# Substitutions in an antibody Fv against a colicin D immunity domain

The target is a bacterial colicin D immunity protein domain-containing protein.

Target sequence: MTDLQGFHNKVMNFMVKLRNENVFDDSLYDEIFGTLEIFVEEWKTQDSIPKETFIICLYLTDFLAGGSRFLSDEDNEKLENACNAVHELFTTLED

Starting Fv: VH: EVQLVQSGAEVKKPGASVKVSCKASGYYIILQEHHWVRQAPGQGLEWIGYILAPLGLTTYRRKFQGRVTMTADTSTSTVYMELSSLRSEDTAVYYCARGRFGLFYYALRYWGQGTLVTVSS VL: DVQVTQSPSSLSASVGDRVTITCRSSQSLLDSDGYDELSWYLHKPGKAPQLLIYEASNRASGVPDRFSGSGSGTDFTLTISSLQPEDFATYYCQQYYELPYTFGQGTKVEIK

Backbone model:
């Protein structure tokens, strides 16, 4: 992502899989997080974040914070760690 | 103001297809679930499925799998439902409805006016 | 699939009457946060269905307070405290606990 639309699609698929299938897709999450790291570094040099990307990231953080309702104890730990990691990544925009 | 405006009534022969449109106004259709529900004469409401734009992620009720296709055009804020291989029992009023996308499933707050599809020979 | 069943299938009533309609689910609709995922709709021929109640007991915006919902788990009730002329319609309960969404078969409220 260099490809914003591809990133959006991955995040949406991850969220739908979590809600509809009760699955934390580890591989898909790793791709999402890696791409987000790249975008956050780019956004640090910009005055703005694309609106659609911002909205999708808001939904992602909501799902990571609340998705534990559907998962095993093991997968809930993954979700909590992901929620913390994404939040911490976004705080780096303050630099 | 949120509005869903559907295309007009259709008369079709058995074996044909129909494509119903649902134009949304007052909101962006991105990350909104658009559901389709039908009512055959003398029958109750029957859920068909939904689409989540822009990805085109769909979930269809099993009995419609293979005959229904839902699509979305975000540039025109319009969603579509196409039903193929029509039979007389597909005669119904077809509604689009908007539900929220989120951690849970949600009630259908906003509804289109309905589109009558009549299948007769 | 979750099935919801309404009772009665029809009823006759006069303006001013108290009307109750029941809905029973084949499984609990209570989610992990303590919300029941059941809604009630009003439907008149030639018009779009109208959401009356969501989460079993919450009135949708603009819905008069004569409409109330109650119940939890598998058993739910819609009450119209004083029936008005515009309330003669068919009423549906609907579960949104899981896909596919399913509706009750409807309760037609007719003028006596």
């Amino acid at each position: 992502m260099t490809d914003l639309q591809g990133f959006h699609n991955k995040v949406m698929n991850f969220m739908v899989k979590l809600r509809n299938e009760n699955v934390f897709d580890d591989s898909l999450y790793d791709e999402i997080f890696g791409t987000l790291e790249i975008f956050v570094e780019e956004w640090k040099t910009q005055d703005s974040i694309p609106k659609e990307t911002f909205i999708i990231c808001l939904y992602l953080t909501d799902f990571l914070a609340g998705g534990s309702r559907f998962l095993s104890d093991e997968d809930n730990e993954k979700l909590e760690n992901a929620c913390n990691a994404v939040h911490e990544l976004f705080t780096t925009l303050e630099d | 103001e949120v509005q869903l405006v559907q295309s007009g009534a259709e008369v079709k022969k058995p074996g044909a297809s129909v494509k119903v449109s649902c134009k949304a106004s007052g909101y962006y259709i991105i990350l909104q679930e658009h559901h389709w529900v039908r009512q055959a004469p003398g029958q109750g409401l029957e859920w068909i499925g939904y689409i989540l734009a822009p990805l085109g992620l769909t979930t269809y009720r099993r009995k419609f799998q293979g005959r229904v296709t839902m699509t979305a055009d975000t540039s025109t804020s319009t969603v579509y439902m196409e039903l193929s291989s029509l039979r007389s029992e597909d005669t119904a009023v077809y509604y689009c409805a908007r539900g929220r996308f989120g951690l849970f499933y949600y009630a259908l707050r906003y509804w289109g006016q309905g589109t009558l599809v009549t299948v007769s020979s | 699939d979750v099935q919801v069943t309404q009772s009665p299938s029809s009823l006759s009533a006069s303006v001013g009457d108290r009307v109750t309609i029941t809905c029973r689910s084949s499984q609990s609709l209570l989610d992990s946060d303590g919300y029941d995922e059941l809604s009630w709709y009003l439907h008149k021929p030639g018009k779009a269905p109208q959401l009356l109640i969501y989460e079993a007991s919450n009135r949708a915006s603009g819905v008069p307070d004569r409409f109330s919902g109650s119940g939890s788990g598998t058993d739910f009730t819609l009450t119209i405290s004083s029936l008005q002329p515009e309330d003669f319609a068919t009423y549906y309960c609907q579960q949104y606990y899981e896909l596919p969404y399913t509706f009750g078969q409807g309760t037609k409220v007719e003028i006596k």

All structures and effects on binding described here come from computational prediction, and none has been measured.

## CDR-H3 and the adjoining CDR-H2

The first design carries H:L103F, which is predicted to be deleterious. (H: and L: mark the antibody's heavy and light chains, each numbered sequentially; target residues have no prefix.) The original leucine rests against F63 and G66, whereas the phenylalanine variant cannot be placed reliably on the target. A rigid ring may fit this spot less well than a branched aliphatic chain. The starting Fv remains the template, the best design so far and the basis for the next.

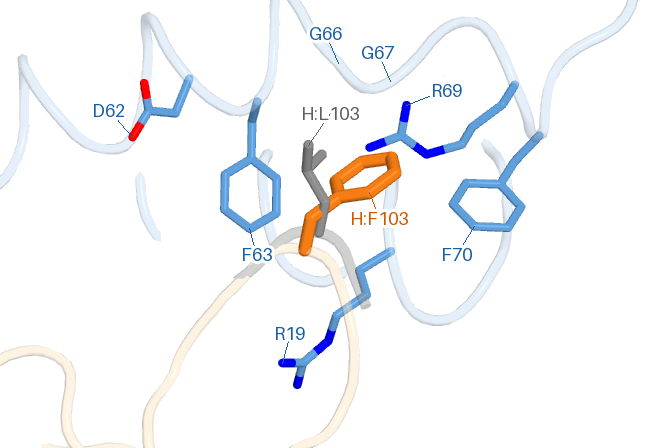
H:L103F, with the old side chain in gray, the new one in orange and target residues, including F63, G66 and G67, in blue. Each close-up shows one of several predicted models, with close polar atoms joined by dashes; the discussion ignores those that don't recur across predictions.

With H:L55T and H:F104L together, predicted binding is stronger. H:L55 lay against N9 and M12, while the smaller threonine only grazes V16. At H:104, contact shifts along a target loop from R69 to S68 and F70. Elsewhere, H:Q32 and the backbone of H:L31 gain hydrogen bonds to Y59, while H:Y50 and H:Y105 lose theirs to N20. Smaller side chains may let the loops settle differently, but neither substitution can be credited alone. Both enter the template.

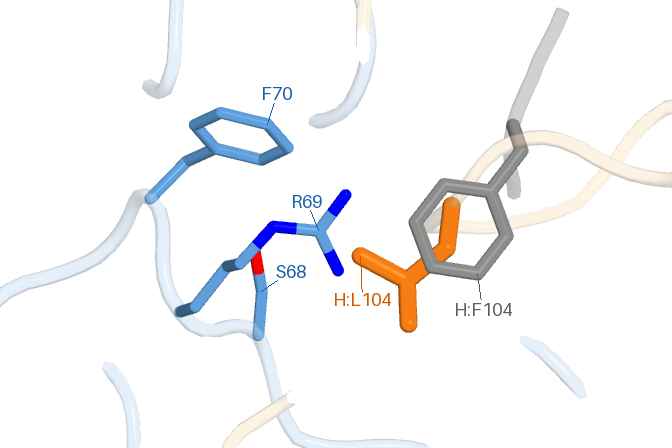
H:F104L beside target residues S68, R69 and F70.

H:G102Y sends computed binding down sharply. The glycine hydrogen-bonds to R19 through its backbone, and with tyrosine no dependable complex emerges. The loop probably lacks room for a ring here, or needs a conformation that glycine adopts more easily.

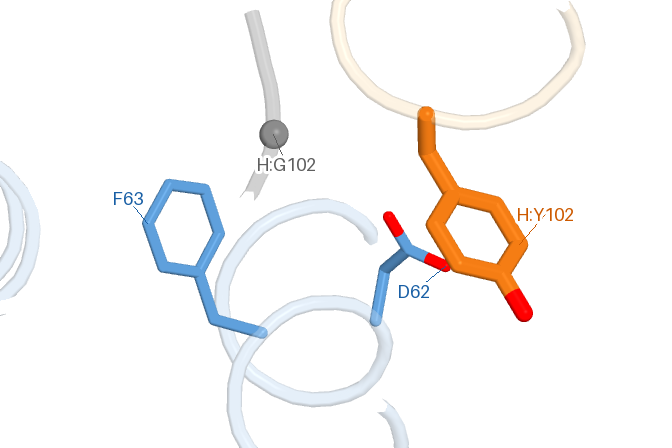
H:G102Y superimposed on the template's pose, near target residues D62 and F63.

The next design pairs H:F101V with H:Y105N, and predicted binding is much weaker. In the template, H:F101 contacts M15, R19 and F63, and H:Y105 contacts R19 and F70. The variant has no well-defined bound position. Losing the broad aromatic surfaces around R19 is a plausible cause, although the two effects cannot be separated.

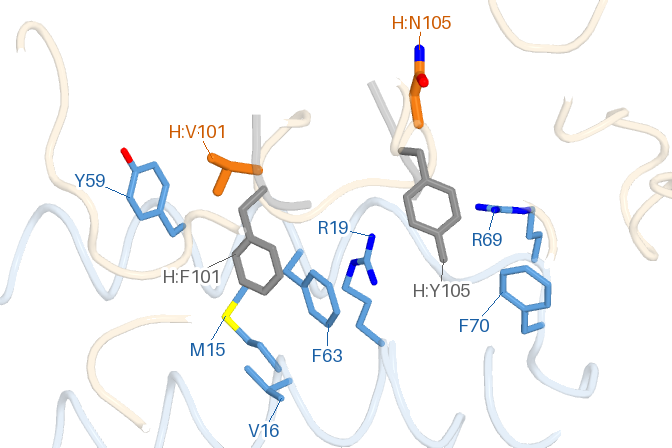
H:F101V and H:Y105N among target residues including M15, R19, F63 and F70.

H:Y50R is predicted to be strongly deleterious. The tyrosine only brushes R19 and N20 in this template, yet replacing it leaves the binding mode uncertain. Such light contacts do not explain so large an effect, though a new positive charge near R19 might.

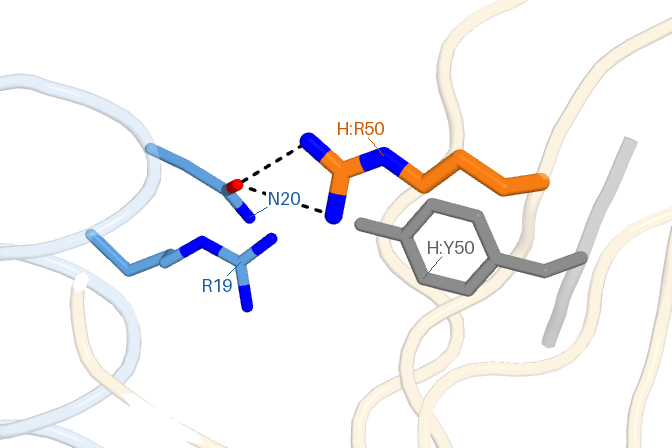
H:Y50R beside target residues R19 and N20.

Computed binding goes up with H:L57S. The leucine leaned on V16, whereas serine makes only glancing contact with V16 and N20. In CDR-H1, H:I29 gains contact with E52 and I55 and H:I30 with Y59, while H:Y28 leaves I55 and H:Q32 loses its hydrogen bond to Y59. The benefit may come from this reseating, since local packing decreases. H:S57 joins the template.

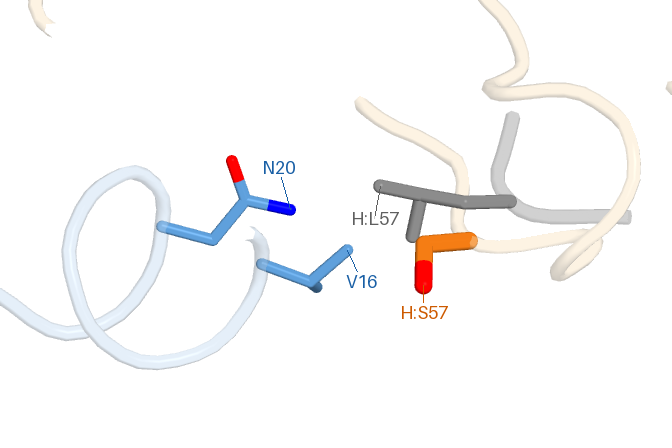
H:L57S beside target residues V16 and N20.

## CDR-H1 and CDR-H3 against the target helices

For H:L31R, predicted binding is far weaker. The leucine sits on a hydrophobic patch formed by M12, M15, V16 and Y59, and the arginine variant finds no convincing placement. Burying a long, charged side chain among these residues is likely to be costly.

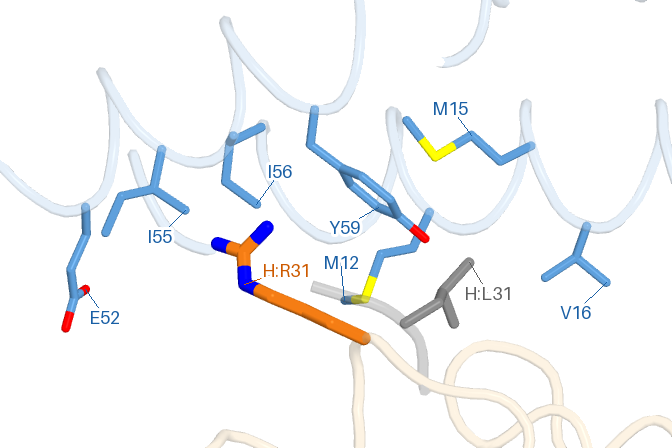
H:L31R superimposed on the template's pose, with target residues including M12, M15, V16 and Y59.

H:E33D is predicted to be deleterious. Both acids form a salt bridge with R19, but aspartate is one methylene shorter. H:I29 and H:I30 lose their contacts with E52, I55 and Y59, although others appear, including H:L31 against I56. Holding the salt bridge with less reach may pull CDR-H1 into a poorer position.

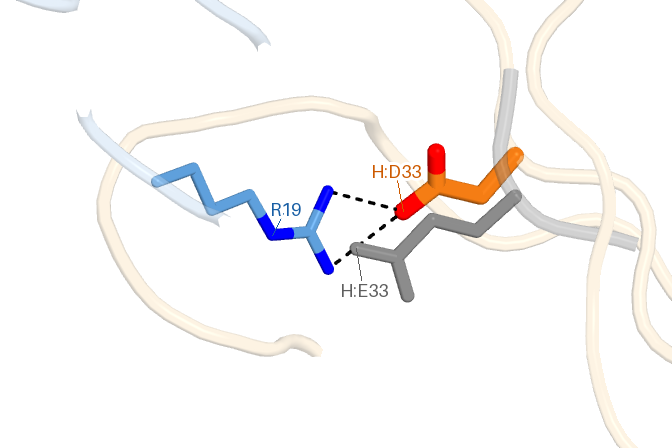
H:E33D beside target residue R19.

Computed binding falls steeply with H:L103D. The template's leucine nestles among L18, F63, G67 and S68, while the aspartate design yields no trustworthy arrangement. A carboxylate would presumably have to shed water to enter this partly hydrophobic site, with little in return.

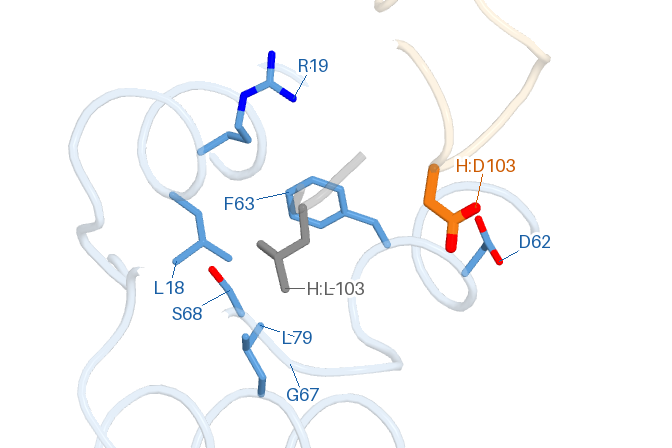
H:L103D superimposed on the template's pose, with target residues including L18, F63, G67 and S68.

Combining H:L31M with H:G102Y is predicted to be highly deleterious. The original residues supply packing on the M12 patch and a backbone hydrogen bond to R19, and the variant's contacts cannot be assigned with confidence. Because H:G102Y alone had a similar outcome, it could account for the whole loss. The effect of methionine remains unknown.

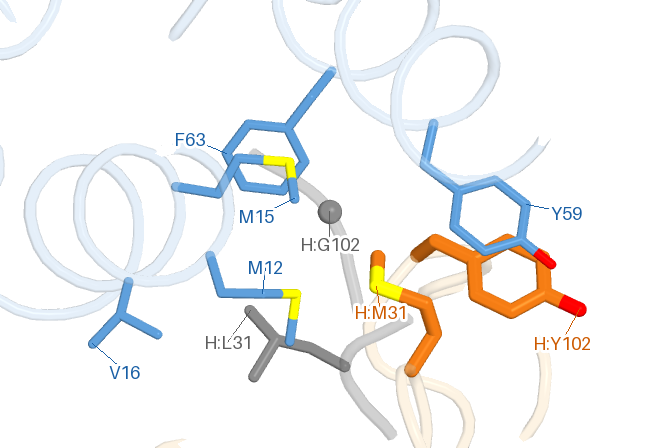
H:L31M and H:G102Y with target residues M12, M15, V16, Y59 and F63.

## Around N20 and the G66–F70 loop

H:T59I is predicted to be beneficial. Threonine had no persistent contact with the target, whereas isoleucine reaches N20. Nearby, H:Y50 now packs against N20 and H:T55 against V16. Isoleucine keeps threonine's β-branching and adds nonpolar surface, which seems to tighten this edge of the interface. The substitution is carried forward.

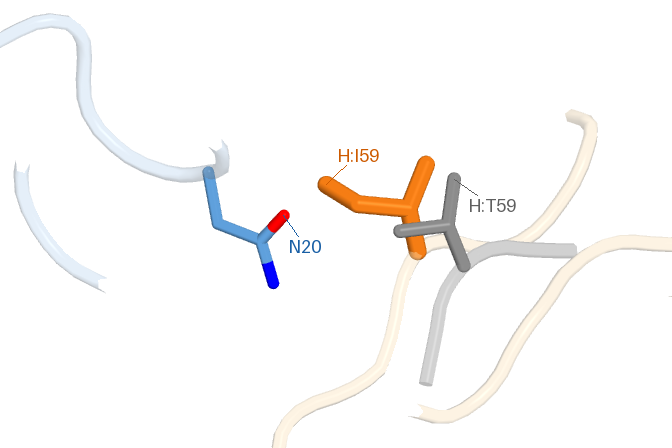
H:T59I beside target residue N20.

When H:L104G is combined with L:E37D, computed binding goes down. H:L104 touched S68 and F70 and made a backbone hydrogen bond to R19, but glycine retains only a faint contact with R19. Shortening L:E37 removes its salt bridge with R69, and L:E98 also loses contact with F70. Either substitution could be responsible, as each gives up a hold on the target loop.

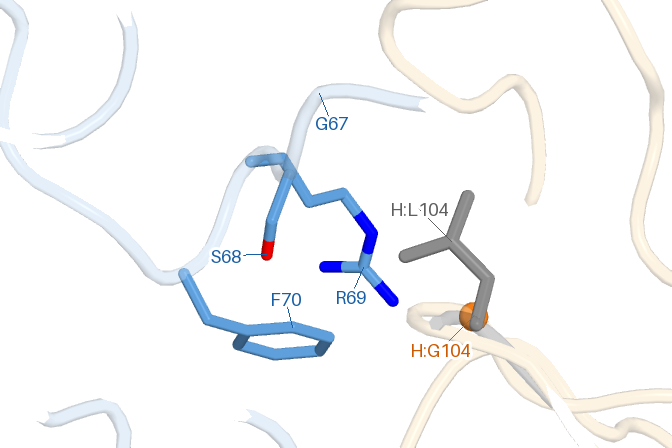
H:L104G with target residues G67, S68, R69 and F70.

A design with H:L103Y and H:Y105R has much weaker predicted binding. The tyrosine at H:103 lies against D62 and G66 instead of filling the leucine's site by L18 and F63. The arginine at H:105 still touches R19, but loses F70 and brings positive charge close to R19 and R69. Poor fit and repulsion may both contribute.

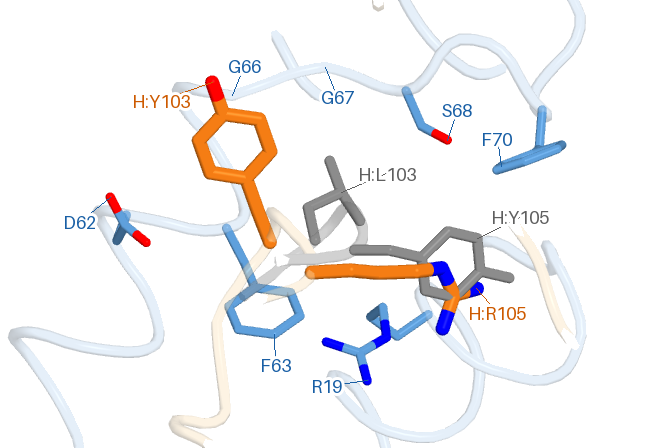
H:L103Y and H:Y105R with target residues including R19, D62, G66 and F70.

H:L103D, now made in the template containing H:I59, is predicted to be strongly deleterious. This time a complex is modelled, in which aspartate keeps none of the leucine's contacts with L18, F63, G67 and S68. The salt bridge from H:R100 to D62 and the contact of H:F101 with M15 also disappear, suggesting that the leucine helps position the rest of CDR-H3.

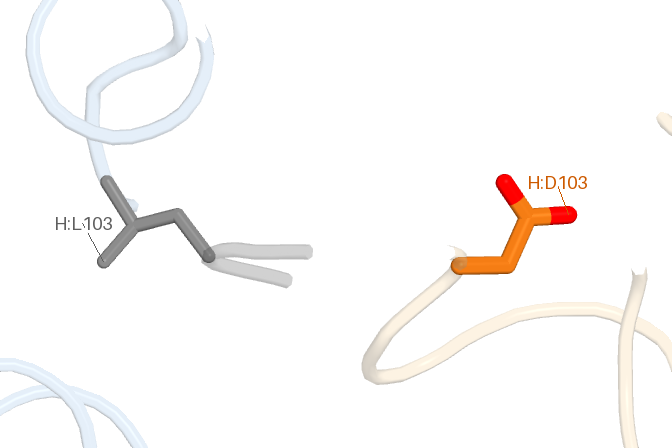
H:L103D with the template superimposed on the variant's pose and no target residue near enough to draw.

## The helical face from M12 to R19

With H:T55F, computed binding drops substantially. Threonine contacted V16, whereas phenylalanine reaches N9 and M12, as the starting leucine did. H:I29 and H:I30 lose their packing on E52, I55 and Y59, although other antibody residues pick up Y59. Bulk at H:55 may therefore disturb the seating of CDR-H1.

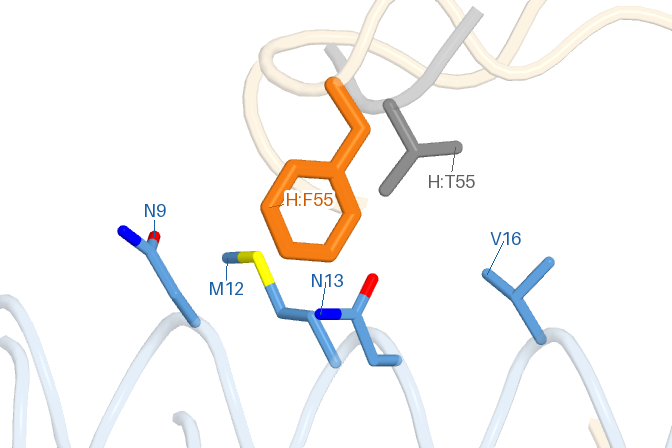
H:T55F with target residues N9, M12, N13 and V16.

H:E33L makes predicted binding much weaker. Leucine cannot replace the glutamate's salt bridge with R19, and no reliable complex is found. Together with the aspartate design, this suggests that both charge and reach matter at H:33.

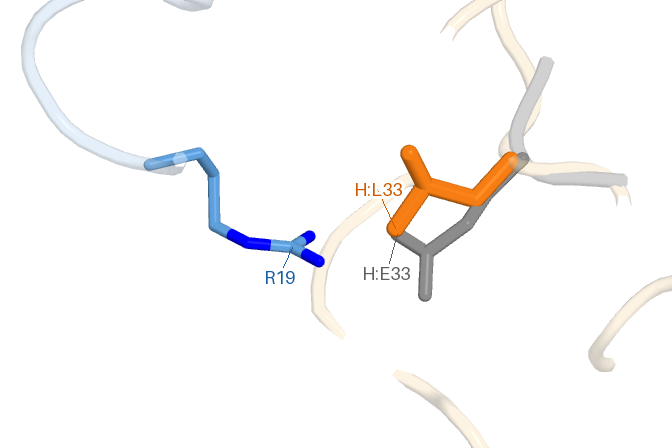
H:E33L superimposed on the template's pose, beside target residue R19.

## The interface as a whole

The best design carries H:L55T, H:L57S, H:T59I and H:F104L, with the light chain unchanged. Its predicted binding is much stronger than that of the starting Fv, although confidence in the modelled interface is moderate.

Final Fv: VH: EVQLVQSGAEVKKPGASVKVSCKASGYYIILQEHHWVRQAPGQGLEWIGYILAPTGSTIYRRKFQGRVTMTADTSTSTVYMELSSLRSEDTAVYYCARGRFGLLYYALRYWGQGTLVTVSS VL: DVQVTQSPSSLSASVGDRVTITCRSSQSLLDSDGYDELSWYLHKPGKAPQLLIYEASNRASGVPDRFSGSGSGTDFTLTISSLQPEDFATYYCQQYYELPYTFGQGTKVEIK

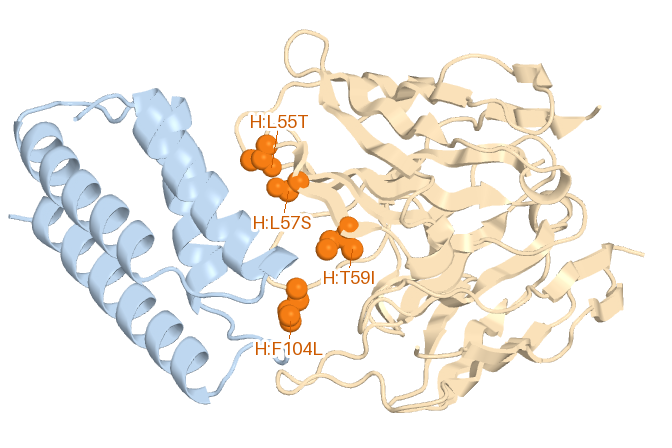
The final complex, with the target in pale blue, the antibody in pale orange and side chains that differ from the start as orange spheres.

The predictions favor a binder built around R19. Glutamate at H:33 supplies the opposite charge, the backbones of H:G102 and H:L104 provide hydrogen bonds, and aromatic residues at H:50, H:101 and H:105 surround it. Leucines at H:31 and H:103 suit the hydrophobic sites at M12/M15/V16 and L18/F63, respectively. H:L104 meets the target loop at S68 and F70, while L:E37 pairs with R69 and H:R100 with D62.

In CDR-H2, the predictions favor small polar residues at H:55 and H:57 and isoleucine at H:59 against N20. They argue against charge in the hydrophobic sites, positive residues near R19 and R69, shortening or removing the acid at H:33, and aromatic bulk at H:55, H:102 or H:103.